Side-chain swaps in a minibinder against a Pseudomonas DUF3757 protein

The target was a DUF3757 domain-containing protein from Pseudomonas.

Target sequence: MLKHVMCMLVLVVCMAGQAQGNQFCPDKSKIQTGTGYFQYQASGVLWQGPKVEPGEFIHAFSGAVFAPQKGDDRRSGLVEKCVYTNQRDELVVLRPCLSDVASSMSLADSLHWERENTSFDQLVYLCKENQPGNCAFNVKDNRR

Starting minibinder: KTIRDFRLGLAQVETEEDAEALFEEFLRSFEEHGASERTLDLLRRIYRAFLRRFREEQREAAQ

Folding the sequences together gives this model.
């Protein structure tokens, strides 16, 4: 009896330490303002936005920008921008702040991330979606 | 071109000169396609709000 319960508890702990699944830009409801800045931390990424202006709040998600580290590589780069609008339809951008063991990101979906050459001679992937859950990516540990 | 395209383009600029070039491109395109004055004013407001924050961030980064 007790041995079976102990085995079950060990399995639960081991599974809780497993690598995480797909990740996303923060849902607007999760973005905090308590520091005076738009912020959200999850999965080793601090999403840092601008200073919150009086009465300002995030109204909608507009899309995301992935910048490859090299060429058009979808497997190594950063989702460098999570793009929102405030209640006045104005731009609010959150950027990732990674730890000293900085990770790279990889795109998890080929359907929603479209390759584009910007007007500024940069190759990026754009996710033009209304829902962060449609802009899936993964965060990788630099040691792996 | 859409307002979303403009926002996503602005999110990617690295310099004020690029932001201005992008704004002029979108303004011209919207005018050519008969956008209302309300829509053009929205484009201008988005651009001005972006520039205010962009300049603040650049000043802080230069410290």
């Amino acid at each position: 009896m007790l041995k079976h319960v102990m085995c079950m508890l060990v399995l639960v702990v081991c599974m809780a330490g497993q690598a995480q699944g797909n990740q996303f830009c923060p849902d607007k409801s999760k973005i905090q303002t308590g520091t005076g800045y738009f912020q959200y931390q999850a999965s080793g990424v601090l999403w840092q936005g601008p200073k919150v202006e009086p009465g300002e709040f995030i109204h909608a998600f507009s899309g995301a920008v992935f910048a490859p580290q090299k060429g058009d590589d979808r497997r190594s780069g950063l989702v460098e921008k999570c793009v929102y609008t405030n209640q006045r339809d104005e731009l609010v951008v959150l950027r990732p702040c990674l730890s000293d063991v900085a990770s790279s990101m990889s795109l998890a979906d080929s359907l929603h991330w479209e390759r584009e050459n910007t007007s500024f001679d940069q190759l990026v992937y754009l996710c033009k979606e209304n829902q962060p859950g449609n802009c899936a990516f993964n965060v990788k540990d630099n040691r792996r | 071109k859409t307002i979303r395209d403009f926002r996503l383009g602005l999110a990617q600029v690295e310099t004020e000169e690029d932001a201005e070039a992008l704004f002029e491109e979108f303004l011209r395109s919207f005018e050519e396609h008969g956008a209302s004055e309300r829509t053009l004013d929205l484009l201008r407001r988005i651009y001005r709000a972006f520039l205010r924050r962009f300049r603040e961030e650049q000043r802080e980064a230069a410290q």

All structures and binding outcomes were computational predictions, and none was measured experimentally.

The first mutant carried L22D, at a helix 2 leucine that grazed target Ser119. It was expected to be a much weaker binder than the starting design, which remained the reference. No reliable pose emerged, perhaps because a charge at this hydrophobic position disturbed the binder's fold.

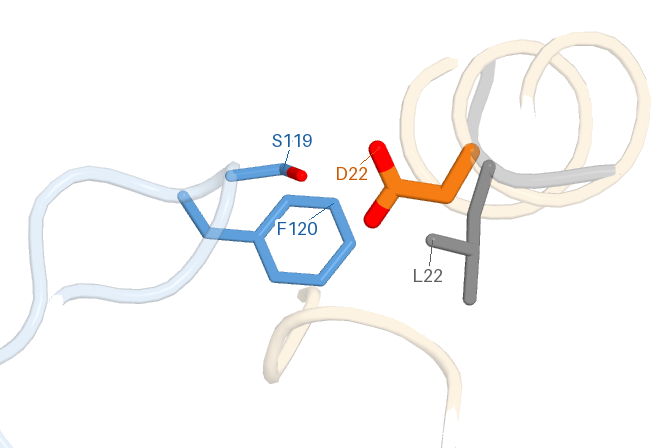
L22D overlaid on the earlier pose, with the old side chain gray, the new one orange and target Ser119 and Phe120 blue. In every panel, a dashed line is a polar contact in that particular model; the discussion ignores those that don't recur across predictions.

A11Q replaced a helix 1 alanine whose backbone hydrogen-bonded to target Lys81. A much weaker binder was expected. Gln11 kept that bond and lay against target Lys81 and Val83, but binder Gln12 left target Val65, suggesting that the added bulk displaced its neighbor.

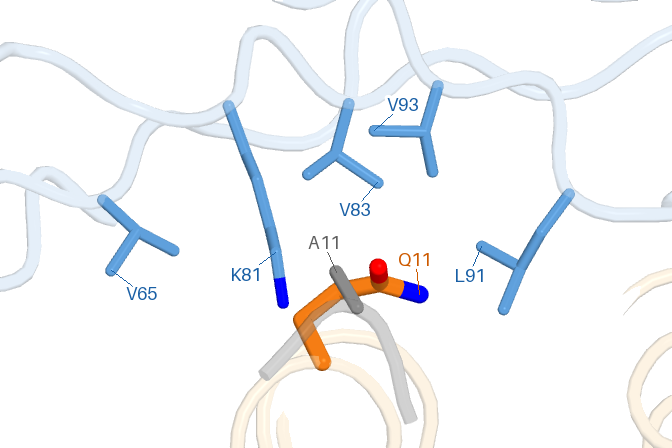
A11Q beside target Val65, Lys81 and Val83.

L8V shortened a helix 1 leucine nestled against target Gly63, Val83 and Lys128. This mutant was expected to bind much more weakly. Val8 touched only target Leu126 and was probably too short to fill the site.

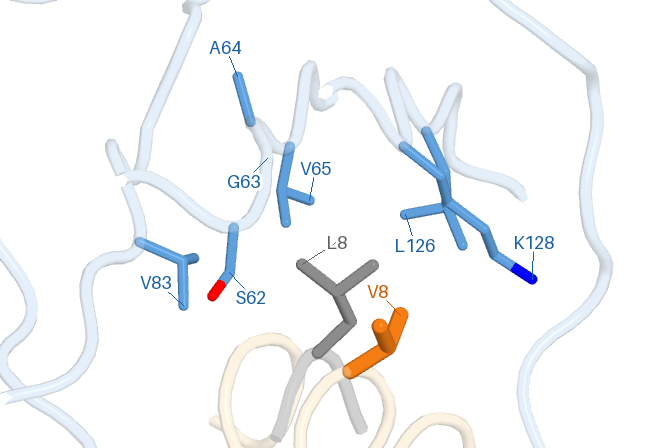
L8V among target Gly63, Val83, Leu126 and Lys128.

In helix 3, R53N replaced an arginine that rested on target Pro50 and formed salt bridges with Glu53 and Glu56. The prediction was a much weaker binder. Asn53 held no lasting contact, presumably lacking the reach and charge to engage these glutamates.

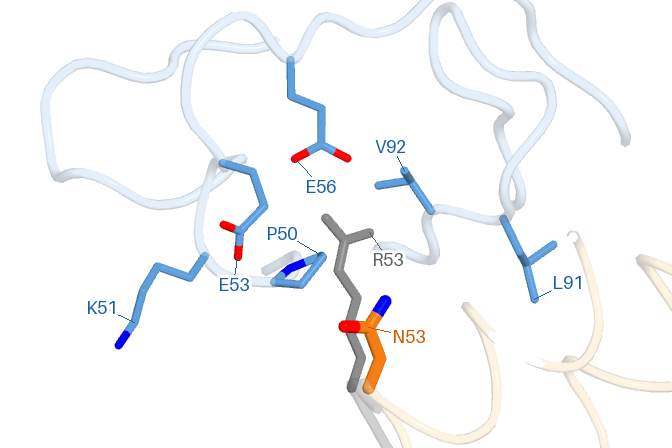
R53N near target Pro50, Glu53 and Glu56.

Q12Y changed the helix 1 glutamine lying against target Val65. The mutant was expected to be a weaker binder. Tyr12 added contacts with target Thr118, Gln122 and Val124, but binder Arg45 lost its salt bridge to target Glu90, and binder Phe50 left target Leu91. Accommodating the ring may have loosened helix 3's hold.

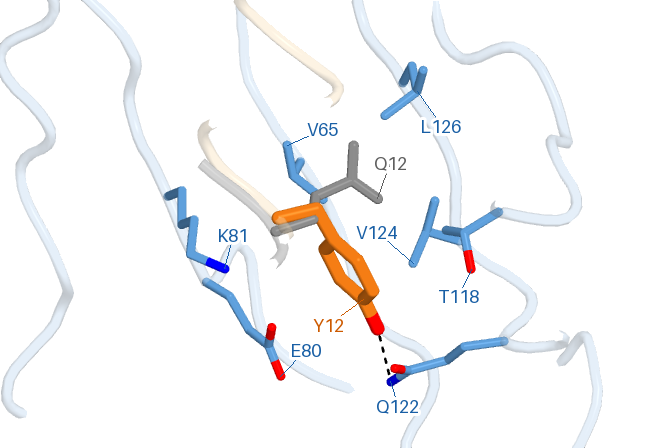
Q12Y with target Val65, Thr118, Gln122 and Val124.

R53V exchanged the arginine spanning target Pro50, Glu53 and Glu56 for a small hydrophobic residue. Weaker binding was expected. Val53 made no persistent contact, and the missing salt bridges were the likely cost.

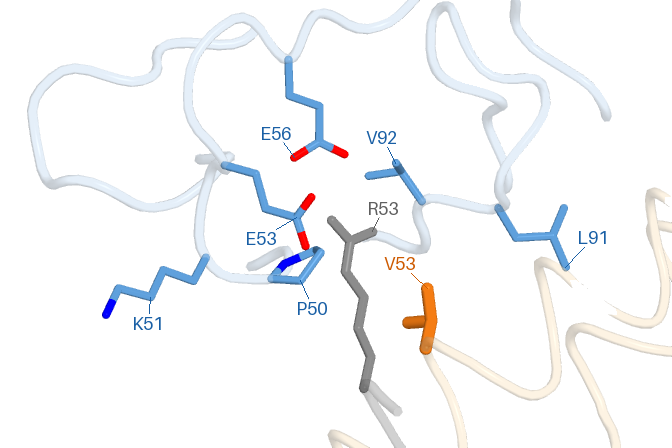
R53V near target Pro50, Glu53 and Glu56.

R53Y put an aromatic ring in place of the same salt-bridging arginine. The result was expected to be a much weaker binder. Tyr53 still touched target Pro50, suggesting that packing could not substitute for charge pairing.

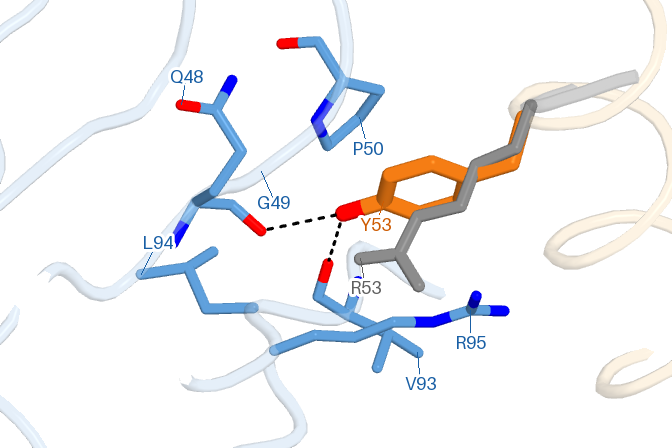
R53Y near target Pro50 and Val93, with the old binder overlaid on the new pose.

Q12F again replaced the glutamine touching target Val65. This mutant was predicted to bind far more weakly. Phe12 met target Val65, Glu80, Gln122 and Val124, while binder Arg4 and Arg7 lost hydrogen bonds to the target backbone. As with tyrosine, a bulky ring seemed to gain local packing at the expense of contacts elsewhere.

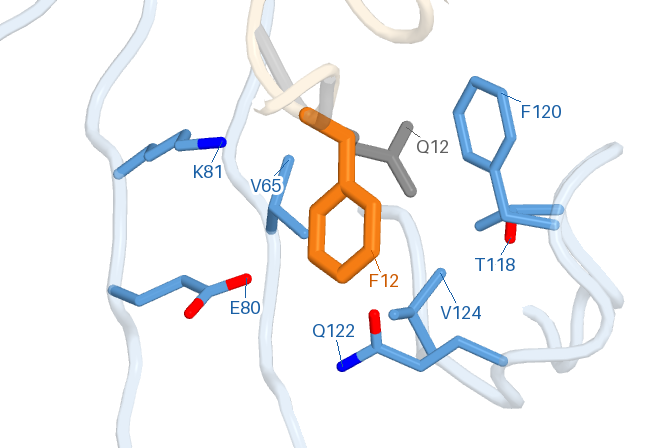
Q12F with target Val65, Glu80, Gln122 and Val124.

A11G and F50W together changed the alanine bonded to target Lys81 and the helix 3 phenylalanine resting on target Leu91. A much weaker binder was expected. Gly11 kept the backbone bond, whereas Trp50 only brushed the leucine. Glycine may have destabilized the helix or tryptophan may have fitted poorly, but the effects were not separable.

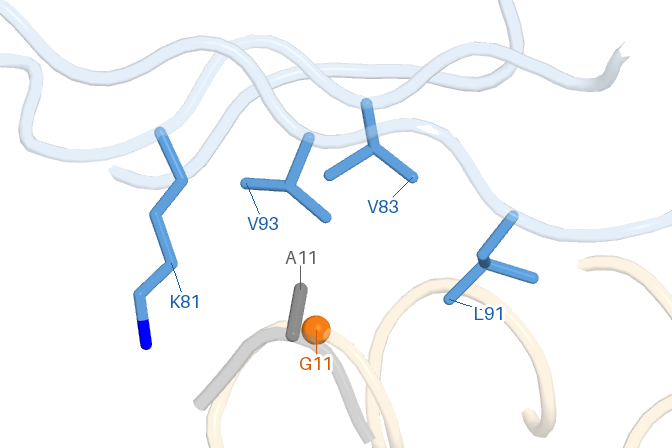
A11G beside target Lys81, Val83 and Leu91.

V13L and R45V altered a loop valine touching target Phe120 and a helix 3 arginine that hydrogen-bonded to the backbone of target Arg88 and paired with Glu90. The mutant was expected to be a far weaker binder. Leu13 retained its contact while Val45 had no stable partner, making the arginine's removal the likelier cause, though neither swap was tried alone.

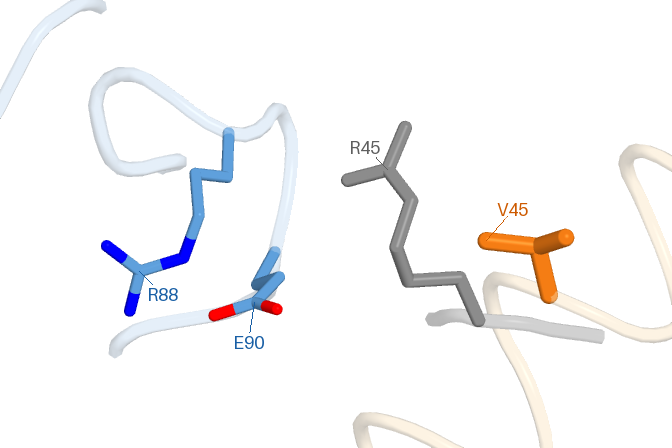
R45V near target Arg88 and Glu90.

D18Q replaced a helix 2 aspartate lying against target Phe120. This mutant was expected to be a stronger binder and became the reference. Gln18 touched the same residue, so the contacts did not explain the gain, although a neutral amide may suit an aromatic neighbor better than a carboxylate does.

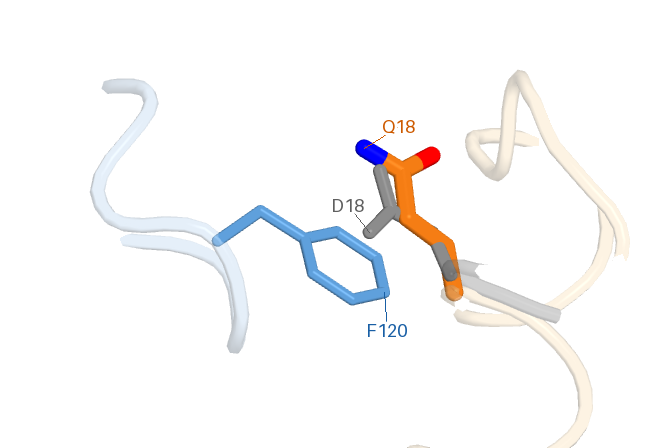
D18Q beside target Phe120.

R7Y and L22T were tried next. In helix 1, binder Arg7 had lain across target Thr85, Asp89 and Leu91 and hydrogen-bonded to the Asp89 backbone, while binder Leu22 had grazed target Ser119. A stronger binder was expected, and both swaps joined D18Q in the reference. Tyr7 preserved the arginine's contacts, Thr22 brushed target Phe120, and binder Ala11 gained packing against target Val83. The ring may have suited this partly hydrophobic patch, but neither swap could be credited alone.

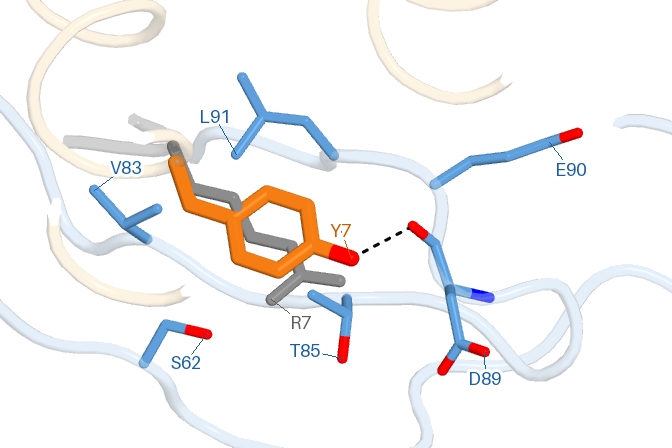
R7Y against target Thr85, Asp89 and Leu91.

E25A and F50N replaced a helix 2 glutamate hydrogen-bonded to target Ser119 and the phenylalanine on target Leu91. The mutant was expected to bind about as well as the reference, which was retained. Ala25 lost its bond, while Asn50 hydrogen-bonded to the backbone of target Asp89 and Leu91. Polar bonds to this strand may have offset losses elsewhere.

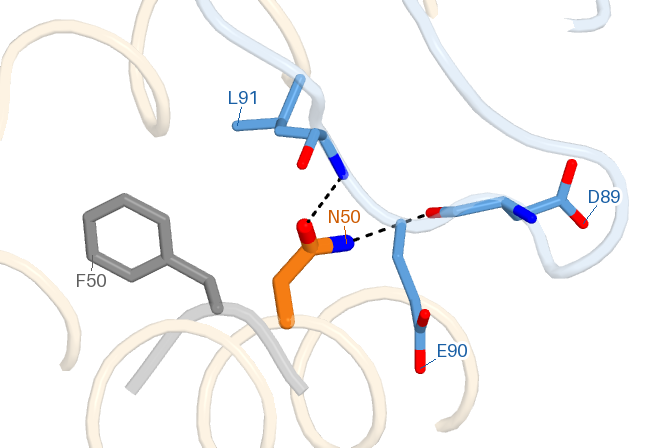
F50N beside target Asp89, Glu90 and Leu91.

L10A trimmed a helix 1 leucine that only skimmed target Leu91. The expectation was a much weaker binder. Ala10 made no lasting contact, the pose shifted, and binder Ala11 lost its bond to target Lys81. The leucine may therefore have supported the binder's own shape.

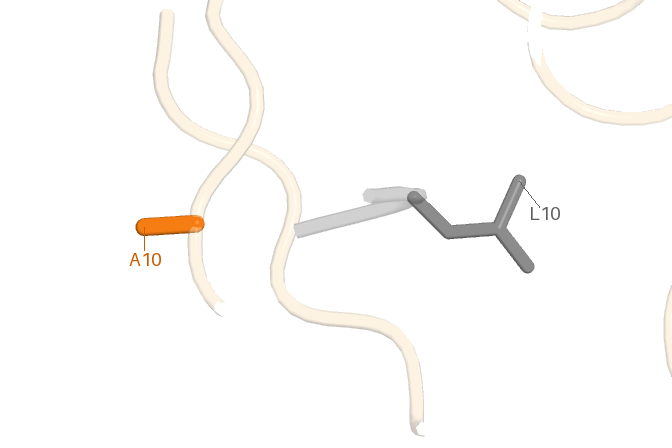
L10A, with the old binder overlaid on the new pose and no target residue near enough to draw.

R53H changed the arginine that met target Pro50, Glu53 and Glu56. It was expected to give a weaker binder. His53 only grazed target Glu53, probably being too short and too seldom charged to sustain the salt bridges.

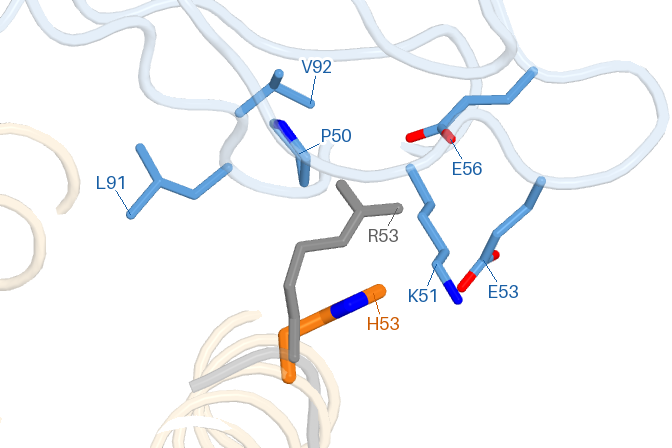
R53H near target Pro50, Glu53 and Glu56.

Y7K and R53Y replaced the tyrosine on target Thr85, Asp89 and Leu91 and the arginine paired with target Glu53 and Glu56. Much weaker binding was expected. Lys7 traded the backbone hydrogen bond for a salt bridge to target Asp89, and Tyr53 lay on target Pro50 and Val93. Since R53Y alone had been costly, the lysine's effect remained unclear.

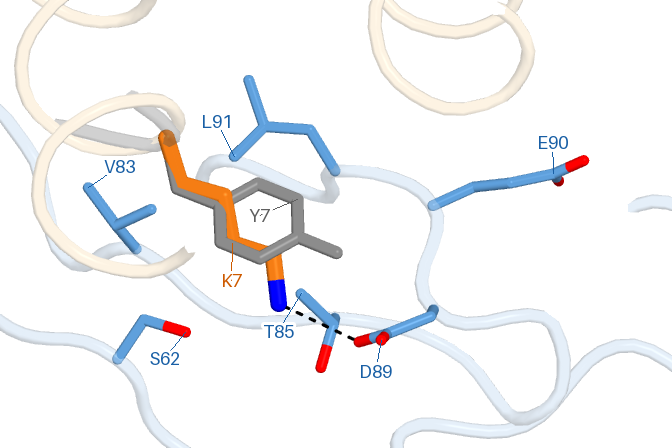
Y7K against target Thr85, Asp89 and Leu91.

L8M and E25Q changed the leucine on target Gly63, Val83 and Lys128 and the glutamate bonded to target Ser119. The mutant was expected to be a comparable binder, and the reference stood. Met8 covered target Gly63, Ala64 and Val83, while Gln25 had no steady partner. Methionine apparently had the reach that valine lacked.

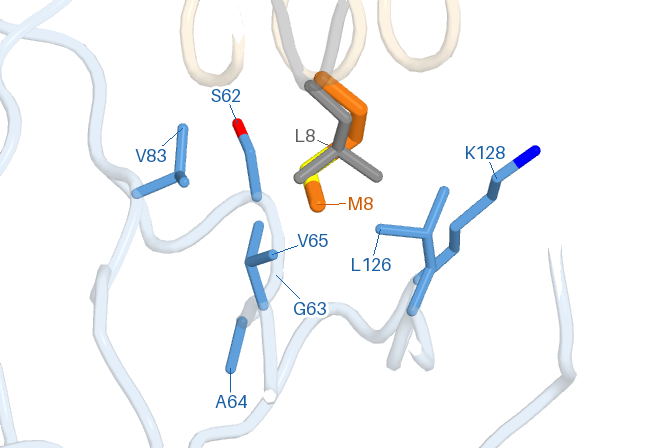
L8M among target Gly63, Ala64, Val83 and Lys128.

L10W and R53K replaced the leucine skimming target Leu91 and the arginine bridging target Glu53 and Glu56. A much weaker binder was expected. The pose shifted, with Trp10 only brushing target Leu91 and Lys53 only brushing target Glu53. Positive charge alone may have been insufficient, or the large ring may have distorted the fit.

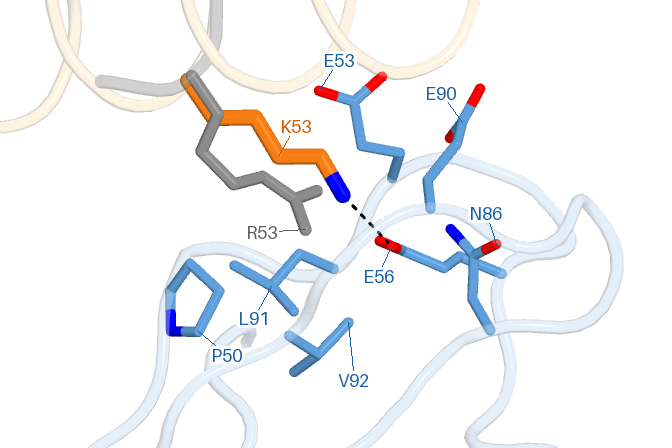
R53K near target Pro50, Glu53 and Glu56.

The best design overall carried R7Y, D18Q and L22T. It had a confidently modeled interface and was expected to be a much stronger binder than the starting design.

Final minibinder: KTIRDFYLGLAQVETEEQAEATFEEFLRSFEEHGASERTLDLLRRIYRAFLRRFREEQREAAQ

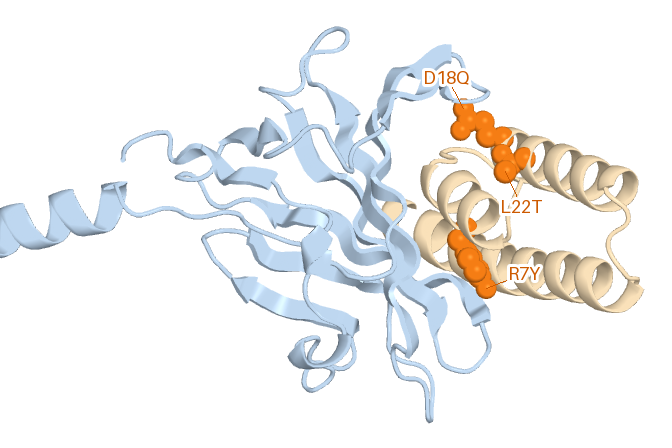
The final complex, with the target pale blue, the binder pale orange and the side chains from R7Y, D18Q and L22T as orange spheres.

Overall, the predictions favored a binder whose helix 1 lay closely against the target's strands. Binder Arg4 bonded to the backbone of target Ser62 and Glu129, binder Asp5 paired with target Lys128, and binder Tyr7, introduced alongside Thr22, covered target Thr85, Asp89 and Leu91. Binder position 8 suited a long hydrophobic side chain, with Leu10, a small Ala11 and Gln12 best left in place. Against target Phe120, the favored binder kept Val13 and carried a neutral Gln18.

In helix 3, the predictions favored binder Arg53, facing target Glu53 and Glu56, over every replacement tried, and probably also favored keeping binder Arg45. Binder Glu25 appeared dispensable, and position 50 accepted asparagine in a double mutant. The predictions disfavored valine at binder position 8, alanine at 10, glutamine at 11, aromatic rings at 12 and aspartate at 22, even where a swap added local contacts.